Antibody Fv variants against the phosphocarrier protein HPr

A loop leucine on the target, surrounded by residues from both antibody chains, lay at the centre of the modelled binding site. The target was the phosphocarrier protein HPr from Eubacteriales, and the binder was an antibody Fv. All structures and binding outcomes here were predicted by computer, and none was measured.

Target sequence: MKEYQYVVEDPMGLHARPASMIFIEAGKYMCSIEAYWNLQKADCKSLLAIMGLGAKKGDEVIFRFEGEDEDAAYYAIRSVLDKK

Starting Fv: VH: QVQLVESGGGVVRPGRSLRLSCAASGFKFNKYGMNWVRQAPGKGLEWVAYILQNPSMKYYRDSVKGRFTISRDDSKNTLYLQMNSLRTEDTAVYYCARLILFPLRSGGYKGSIGVWGLGTTVTVSS VL: DIVMTQSPLSLSVTPGEPASISCRSSQSLLSILGYDFLDWYLQKPGHSPQLLIYLASNRFSGVPDRFSGSGSGTEYTLKISRVEAEDVGVYYCMQLFFKDLTFGQGTKLEIK

Predicted structure:
Amino acid sequence: MKEYQYVVEDPMGLHARPASMIFIEAGKYMCSIEAYWNLQKADCKSLLAIMGLGAKKGDEVIFRFEGEDEDAAYYAIRSVLDKK
Amino acid sequence: QVQLVESGGGVVRPGRSLRLSCAASGFKFNKYGMNWVRQAPGKGLEWVAYILQNPSMKYYRDSVKGRFTISRDDSKNTLYLQMNSLRTEDTAVYYCARLILFPLRSGGYKGSIGVWGLGTTVTVSS
Amino acid sequence: DIVMTQSPLSLSVTPGEPASISCRSSQSLLSILGYDFLDWYLQKPGHSPQLLIYLASNRFSGVPDRFSGSGSGTEYTLKISRVEAEDVGVYYCMQLFFKDLTFGQGTKLEIK
């Protein structure tokens, strides 16, 4: 199991564009990829779930990776999130 | 049979520390997120902090962040609240509460504050 | 900061009569998923709070069907179709959409 704490940087939060980048990348891996914010858990293999977190700029979202390919998924998602 | 029993409250001066405990029984403690909620005398409810089943996933209201630490010991079925640098406005009954998770259509979950303990009283005064 | 406003702050009801409690939020609690992240609690005299309604309109397990929740966005209502003596206490709404979970100020329900 791996975890990554991400502070949302986009001024409009986890809207359709950043949410789509996470969703597309998460779909490439077999492991579970989950995002946690504000008592809510979202499956990162669902675009609407990611957007439904309602995370805004400055919010601390925790991503959790669990499964055989969790290491590869962890670095791939970090790459997506850290692209600026 | 779900029981949550808080302890560790008392009367202290401003600037001092207290540690609250919440003893849980009647359920598998390690499978549930937990909360602290407080109620000042004659006032309404105020959320303080929550901690998920993964104890690294902790969240605080802004007014206590940096002063209070929520933690859990799953081997002892116990939730803790370490309260440092106490202020008079921290005077309240403190409730331990268990999260309840509700599935969403998207396949994720949303938590609500479900089962509540009996409360323990903290009084901060000169 | 999100502000949760309840009205009335107090009401007195004859047993068997209906009661209605309003909760207004300063910002919308409706998520893009179509859920309203608003819960209702009852604190009976001398007791801890208990969950009544979750996601604005869903009765929690064991809650009598005389309790119902409705509303969306910024305005929510808790209704009791026929008030009973055991319904006495303080009712709170709570928002769970924004970071700092916030309760309303409470509505005290009494029996005439």

Numbering is sequential along each chain and follows no antibody scheme. Binder residues are marked heavy-chain or light-chain, and the central leucine was target L39. Each variant was made from, and compared with, the best design up to that point, called the parent sequence.

1. Heavy-chain S56T added a methyl group to a CDR-H2 serine that hydrogen-bonded to target E3. With this mutation, the binder was predicted to grip the target about as well as before, and the parent sequence was kept. Threonine made the same bond, suggesting that there was room for the extra methyl.

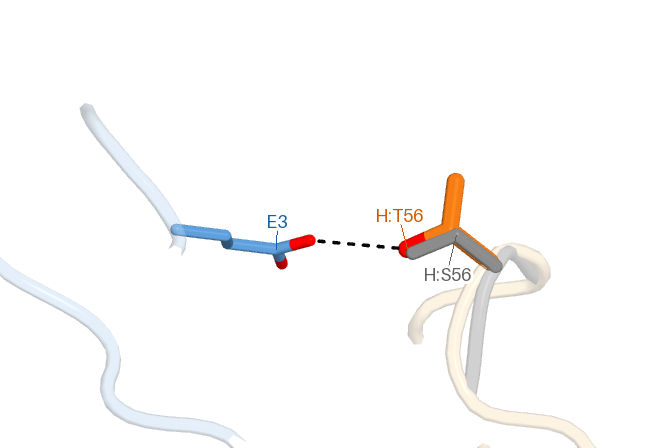
Heavy-chain S56T beside target E3, with the old side chain in gray, the new one in orange and the target in blue. In every panel, a dashed line is a polar contact in that particular model; only those that persist from model to model count as bonds in the text.

2. Light-chain L33F replaced a CDR-L1 leucine that rested against the helical target residues L48 and G52. Once phenylalanine was in the sequence, predicted affinity was far lower, and the mutation was dropped. The Fv could not be placed reliably on the target. A rigid ring may have fitted the helix surface less well than leucine did.

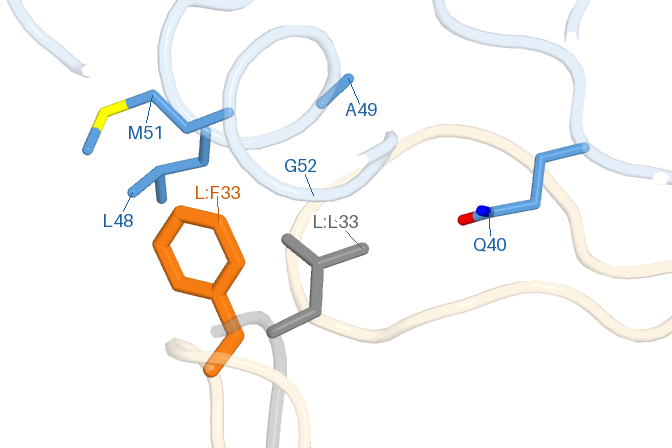
Light-chain L33F with target Q40, L48, A49, M51 and G52.

3. Heavy-chain Y59T and Y109T removed two tyrosines. The first, in CDR-H2, touched target W37, while the second, in CDR-H3, lay against target K41 and paired with its backbone. Carrying both mutations, the modelled complex appeared far less stable than that of the parent sequence, which was retained. No dependable binding geometry emerged. Lost aromatic packing was a plausible cause, but the two effects could not be separated.

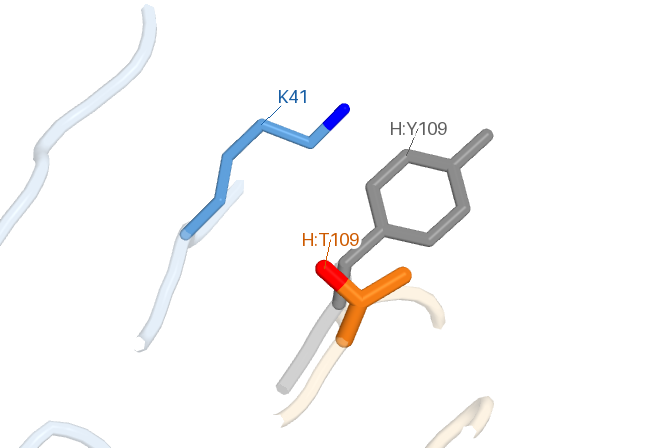
Heavy-chain Y109T next to target K41.

4. Heavy-chain S56K put a long, positively charged side chain in place of the serine bonded to target E3. The mutation likely left predicted complex formation about unchanged, and it was not adopted. The lysine found no lasting partner, and heavy-chain Y50 lost its hydrogen bond and packing with target N38, while light-chain K99 gained a salt bridge to target D59. The bond to E3 seemed dispensable, although the new salt bridge may have offset its loss.

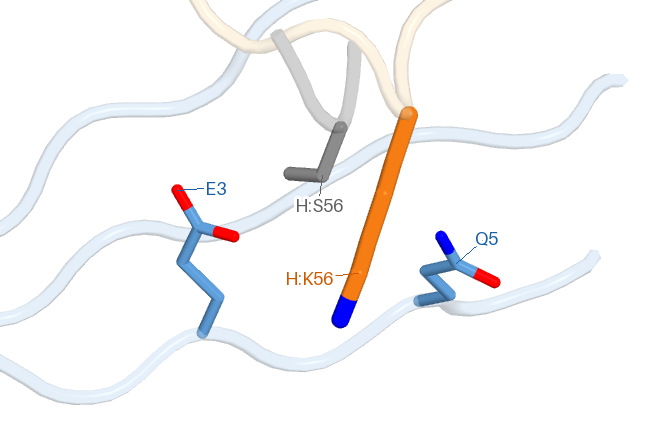
Heavy-chain S56K with target E3 and Q5.

5. Heavy-chain S56A removed the hydroxyl that bonded to target E3, and heavy-chain G111Y enlarged a CDR-H3 glycine whose backbone bonded to that of target L39. With this pair, the binder was expected to grip the target far worse, and neither was kept. The model gave no trustworthy arrangement of the complex. Since heavy-chain position 56 had tolerated other residues, crowding at the glycine was the likelier cause, though it was not tested alone.

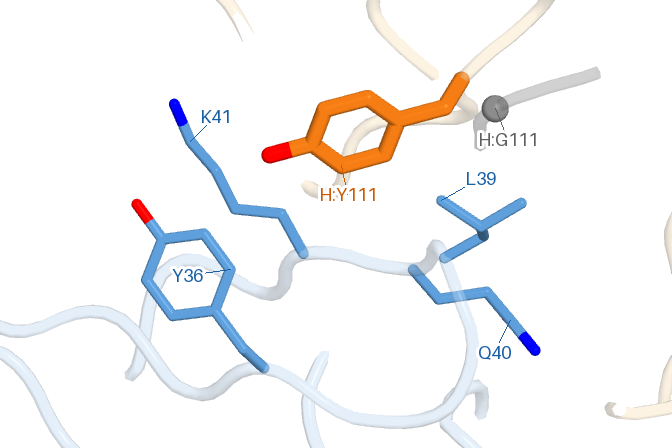
Heavy-chain G111Y among target Y36, L39, Q40 and K41.

6. Heavy-chain Y50E replaced a CDR-H2 tyrosine that lay against target N38 and L39 and hydrogen-bonded to their backbone. Once glutamate was present, computed affinity fell sharply, and the parent sequence stood. The binding mode became uncertain. Glutamate probably could not reproduce the ring's packing, and burying its charge would have been costly.

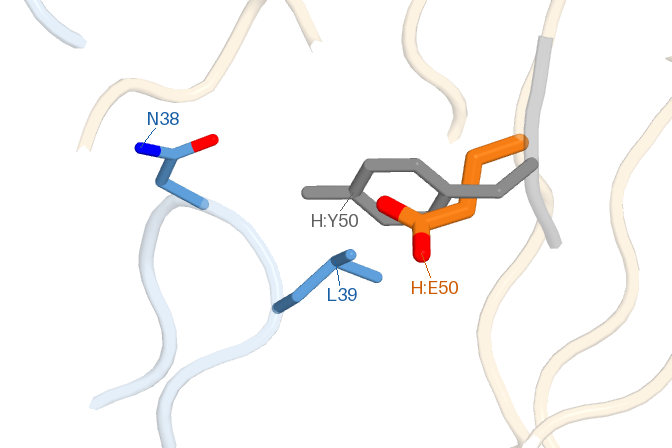
Heavy-chain Y50E, laid onto the earlier design's pose, with target N38 and L39.

7. Heavy-chain M57I changed a CDR-H2 methionine that contacted target Y36 and I62, and light-chain K99I changed a CDR-L3 lysine that touched target W37. Carrying both isoleucines, the complex appeared less stable in the prediction, and the variant was set aside. The Fv sat differently, with heavy-chain I57 against target Q40 and light-chain I99 against target Y36, L39, Q40 and K41. These contacts apparently did not make up for the original arrangement, but neither mutation could be blamed individually.

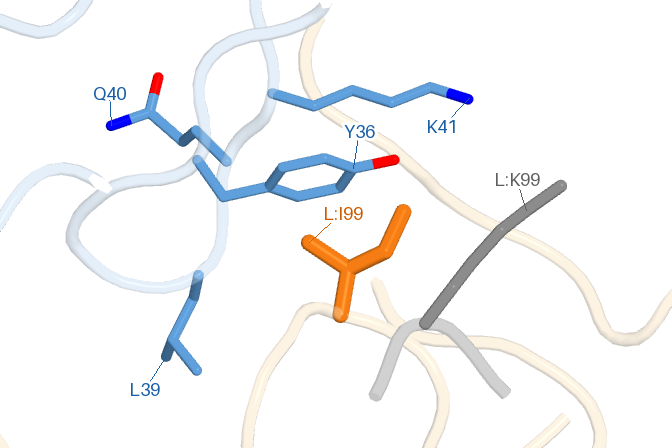
Light-chain K99I, with the old binder laid onto the new pose, beside target Y36, L39, Q40 and K41.

8. Heavy-chain G111W replaced the glycine paired with the backbone of target L39, and light-chain K99Q neutralized the lysine beside target W37. Together they were predicted to disfavor complex formation strongly, and both were discarded. No reliable placement was found. As in variant 5, a large ring may have blocked the close approach of the backbones, although losing the lysine could also have contributed.

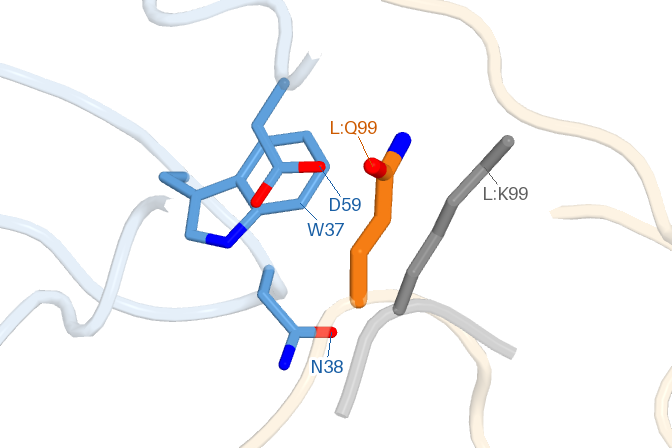
Light-chain K99Q, superimposed on the earlier design's pose, with target W37, N38 and D59.

9. Heavy-chain K110R exchanged a CDR-H3 lysine that ran along target L39 and Q40 and hydrogen-bonded to the backbone of target N38. With arginine, the modelled binder gripped the target far worse, so lysine stayed. The variant's contacts could not be assigned with confidence. Positive charge alone seemed insufficient, perhaps because the broad guanidinium group did not fit where the compact amine had.

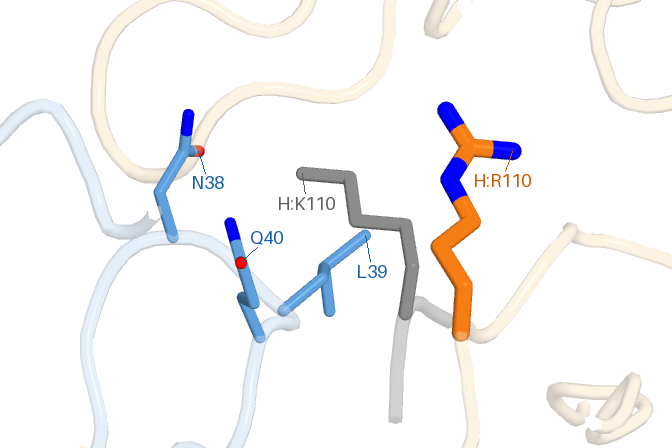
Heavy-chain K110R, laid onto the earlier design's pose, with target N38, L39 and Q40.

10. Heavy-chain Y50F kept the ring that lay against target N38 and L39 but removed the hydroxyl that bonded to their backbone. Once this mutation was in place, expected affinity was much lower, and it was rejected. The model settled on no clear orientation. The result pointed to the hydroxyl, possibly through its bond to L39, since variant 4 had lost the bond to N38 with little net effect.

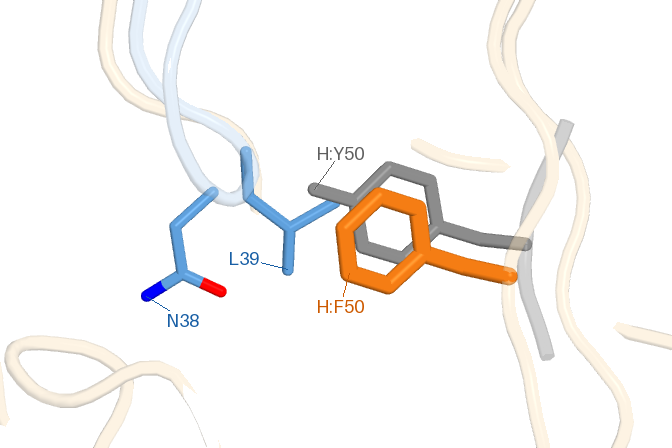
Heavy-chain Y50F beside target N38 and L39.

11. Heavy-chain Y50N shortened the tyrosine at target N38 and L39, and light-chain L33P replaced the leucine on target L48 and G52. Carrying these mutations, the computed complex appeared far less stable, and the parent sequence was unchanged. There was no credible bound structure to inspect. Asparagine lacked tyrosine's reach and proline may have distorted CDR-L1, so either or both could have been responsible.

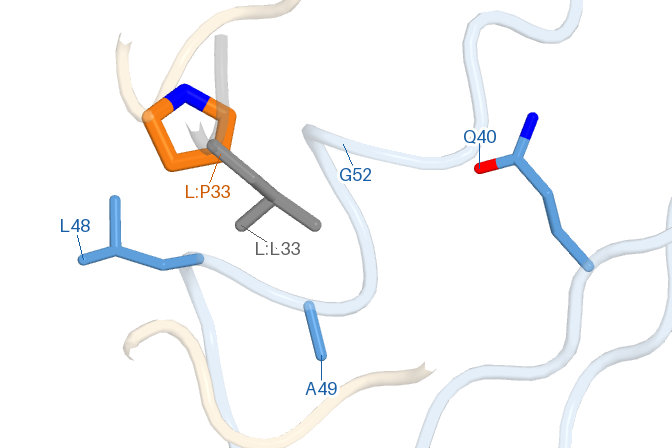
Light-chain L33P with target Q40, L48, A49 and G52.

12. Heavy-chain M57V put a short, branched residue in place of the methionine spanning target Y36 and I62. By the prediction, it likely disfavored complex formation, and it was not carried forward. Valine still touched I62 but no longer met Y36, suggesting that methionine's length helped it bridge these strand residues.

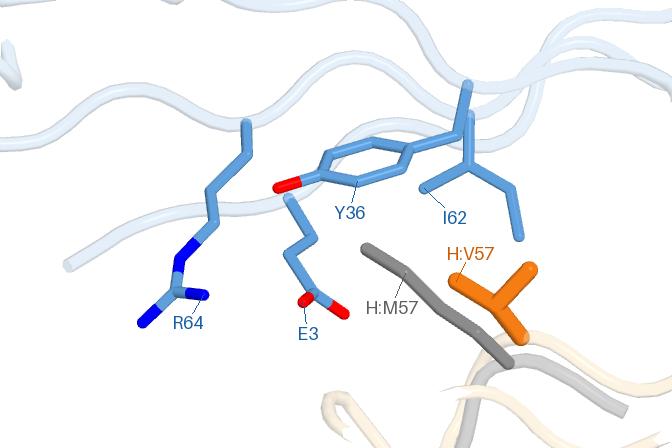
Heavy-chain M57V with target E3, Y36, I62 and R64.

13. Heavy-chain M57W introduced an indole at the same contact with target Y36 and I62. With tryptophan, the binder was predicted to hold the target far more weakly, and methionine was retained. No convincing docked arrangement resulted. Taken with valine, this suggested that the position needed a long but slender and flexible side chain.

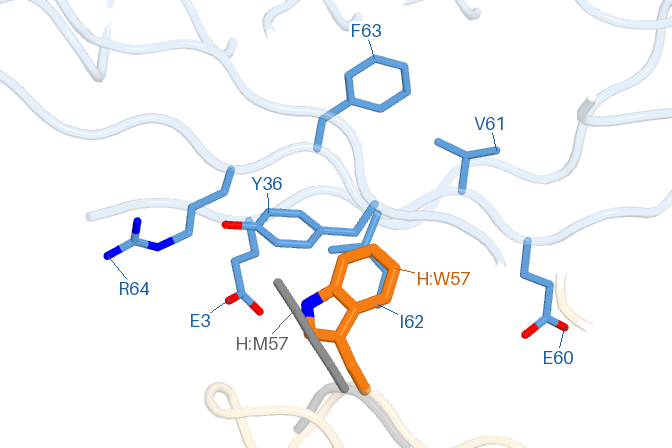
Heavy-chain M57W, superimposed on the earlier design's pose, with target E3, Y36, E60, V61, I62, F63 and R64.

14. Heavy-chain Y59W enlarged the CDR-H2 aromatic residue that touched target W37. Once tryptophan was in the sequence, predicted affinity was higher, and this variant became the parent sequence. The indole contacted target Y36, W37 and I62 and hydrogen-bonded to the backbone of target E60. Heavy-chain M57 also gained contact with target E3, as did heavy-chain Y109 with target Q40. The broader ring probably helped by covering more hydrophobic surface while offering an NH donor.

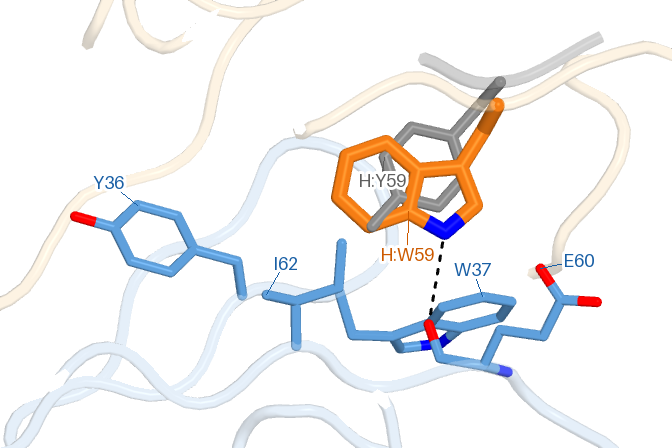
Heavy-chain Y59W with target Y36, W37, E60 and I62.

15. Light-chain L33G removed the side chain that rested on target L48 and G52. Carrying glycine, the modelled complex appeared far less stable than that of the new parent sequence, so leucine was kept. Glycine made no persistent contact, and heavy-chain L104 and Y109 both lost their packing against target Q40. With phenylalanine also disfavored, the leucine seemed to supply a particular size and shape, and may have steadied CDR-H3 as well.

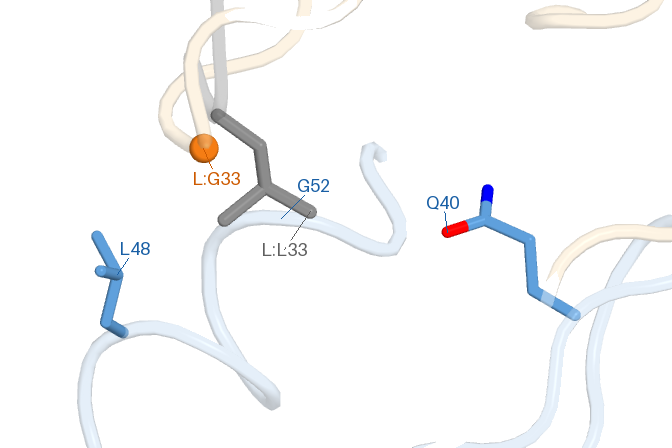
Light-chain L33G with target Q40, L48 and G52.

16. Heavy-chain G108L added a side chain to a CDR-H3 glycine that only grazed target K41, and light-chain L96S replaced a CDR-L3 leucine whose backbone bonded to target N38. The pair was predicted to favor complex formation strongly, and both entered the parent sequence. Heavy-chain L108 nestled among target A42, A49, G52 and L53, whereas light-chain S96 hardly reached N38. Heavy-chain S106 gained a bond from its backbone to target S46 and contact with target L48, and heavy-chain G107 formed a backbone pairing with target D43. Meanwhile, heavy-chain Y50 lost its bond and packing with target N38, and heavy-chain W59 lost contact with target Y36. Filling a hydrophobic patch and extending the backbone pairing plausibly explained the gain, but neither mutation was tried alone.

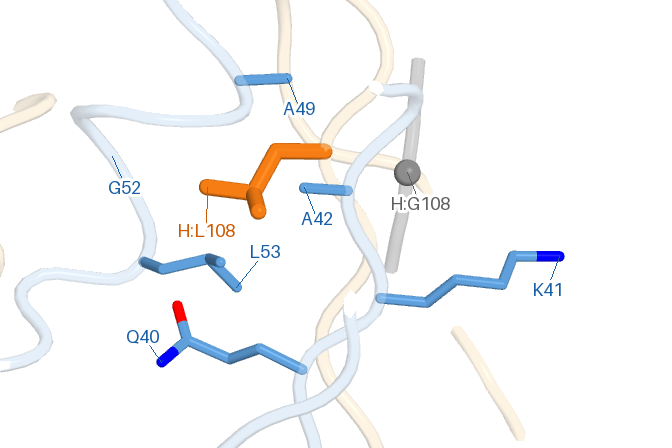
Heavy-chain G108L with target Q40, K41, A42, A49, G52 and L53.

17. Heavy-chain S56T was made again, in a parent sequence whose serine now only brushed target E3. With threonine, the binder's computed grip was about the same, and serine stayed. Threonine restored the hydrogen bond to E3, again suggesting that this bond contributed little.

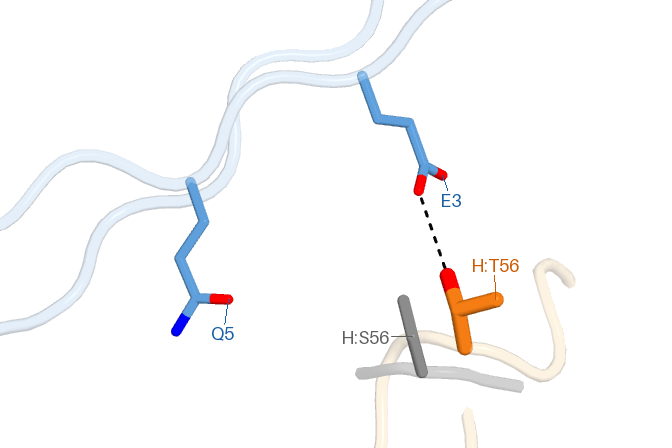
Heavy-chain S56T with target E3 and Q5.

The best design overall was variant 16, which carried heavy-chain Y59W and G108L with light-chain L96S. It was predicted to bind far better than the starting Fv, and its interface was modelled with confidence.

Final Fv: VH: QVQLVESGGGVVRPGRSLRLSCAASGFKFNKYGMNWVRQAPGKGLEWVAYILQNPSMKWYRDSVKGRFTISRDDSKNTLYLQMNSLRTEDTAVYYCARLILFPLRSGLYKGSIGVWGLGTTVTVSS VL: DIVMTQSPLSLSVTPGEPASISCRSSQSLLSILGYDFLDWYLQKPGHSPQLLIYLASNRFSGVPDRFSGSGSGTEYTLKISRVEAEDVGVYYCMQSFFKDLTFGQGTKLEIK

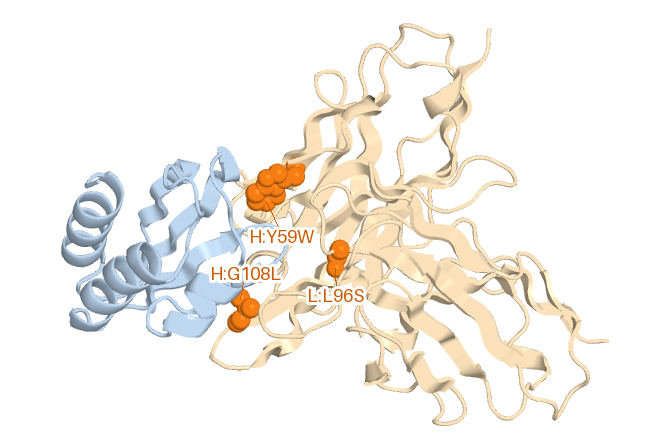
The whole final complex, with the target in pale blue, the binder in pale orange and the side chains that differ from the start as orange spheres.

The predictions favored a binder whose CDR-H3 ran along the target backbone, with heavy-chain G107, Y109 and G111 bonded to target D43, K41 and L39, respectively. Heavy-chain Y50, L99 and K110 and light-chain L101 enclosed target L39. Tyrosine at heavy-chain 50 and lysine at heavy-chain 110 were preferred even over close relatives, although the tyrosine's hydrogen bonds were absent from the final model, leaving the role of its hydroxyl uncertain.

Around that core, the predictions favored well-fitted hydrophobic side chains: flexible methionine at heavy-chain 57 and tryptophan at heavy-chain 59 near target I62, and leucines at light-chain 33 and heavy-chain 108 against the helix around target G52. The last of these was assessed only alongside light-chain L96S. Heavy-chain 56 accepted serine, threonine or lysine with little difference. The changes to avoid, by these predictions, were shrinking or enlarging light-chain L33 or heavy-chain M57 and replacing heavy-chain Y50 or K110. On the weaker evidence of paired mutations, bulky rings at heavy-chain 111 and the joint loss of the aromatic residues at heavy-chain 59 and 109 were also disfavored.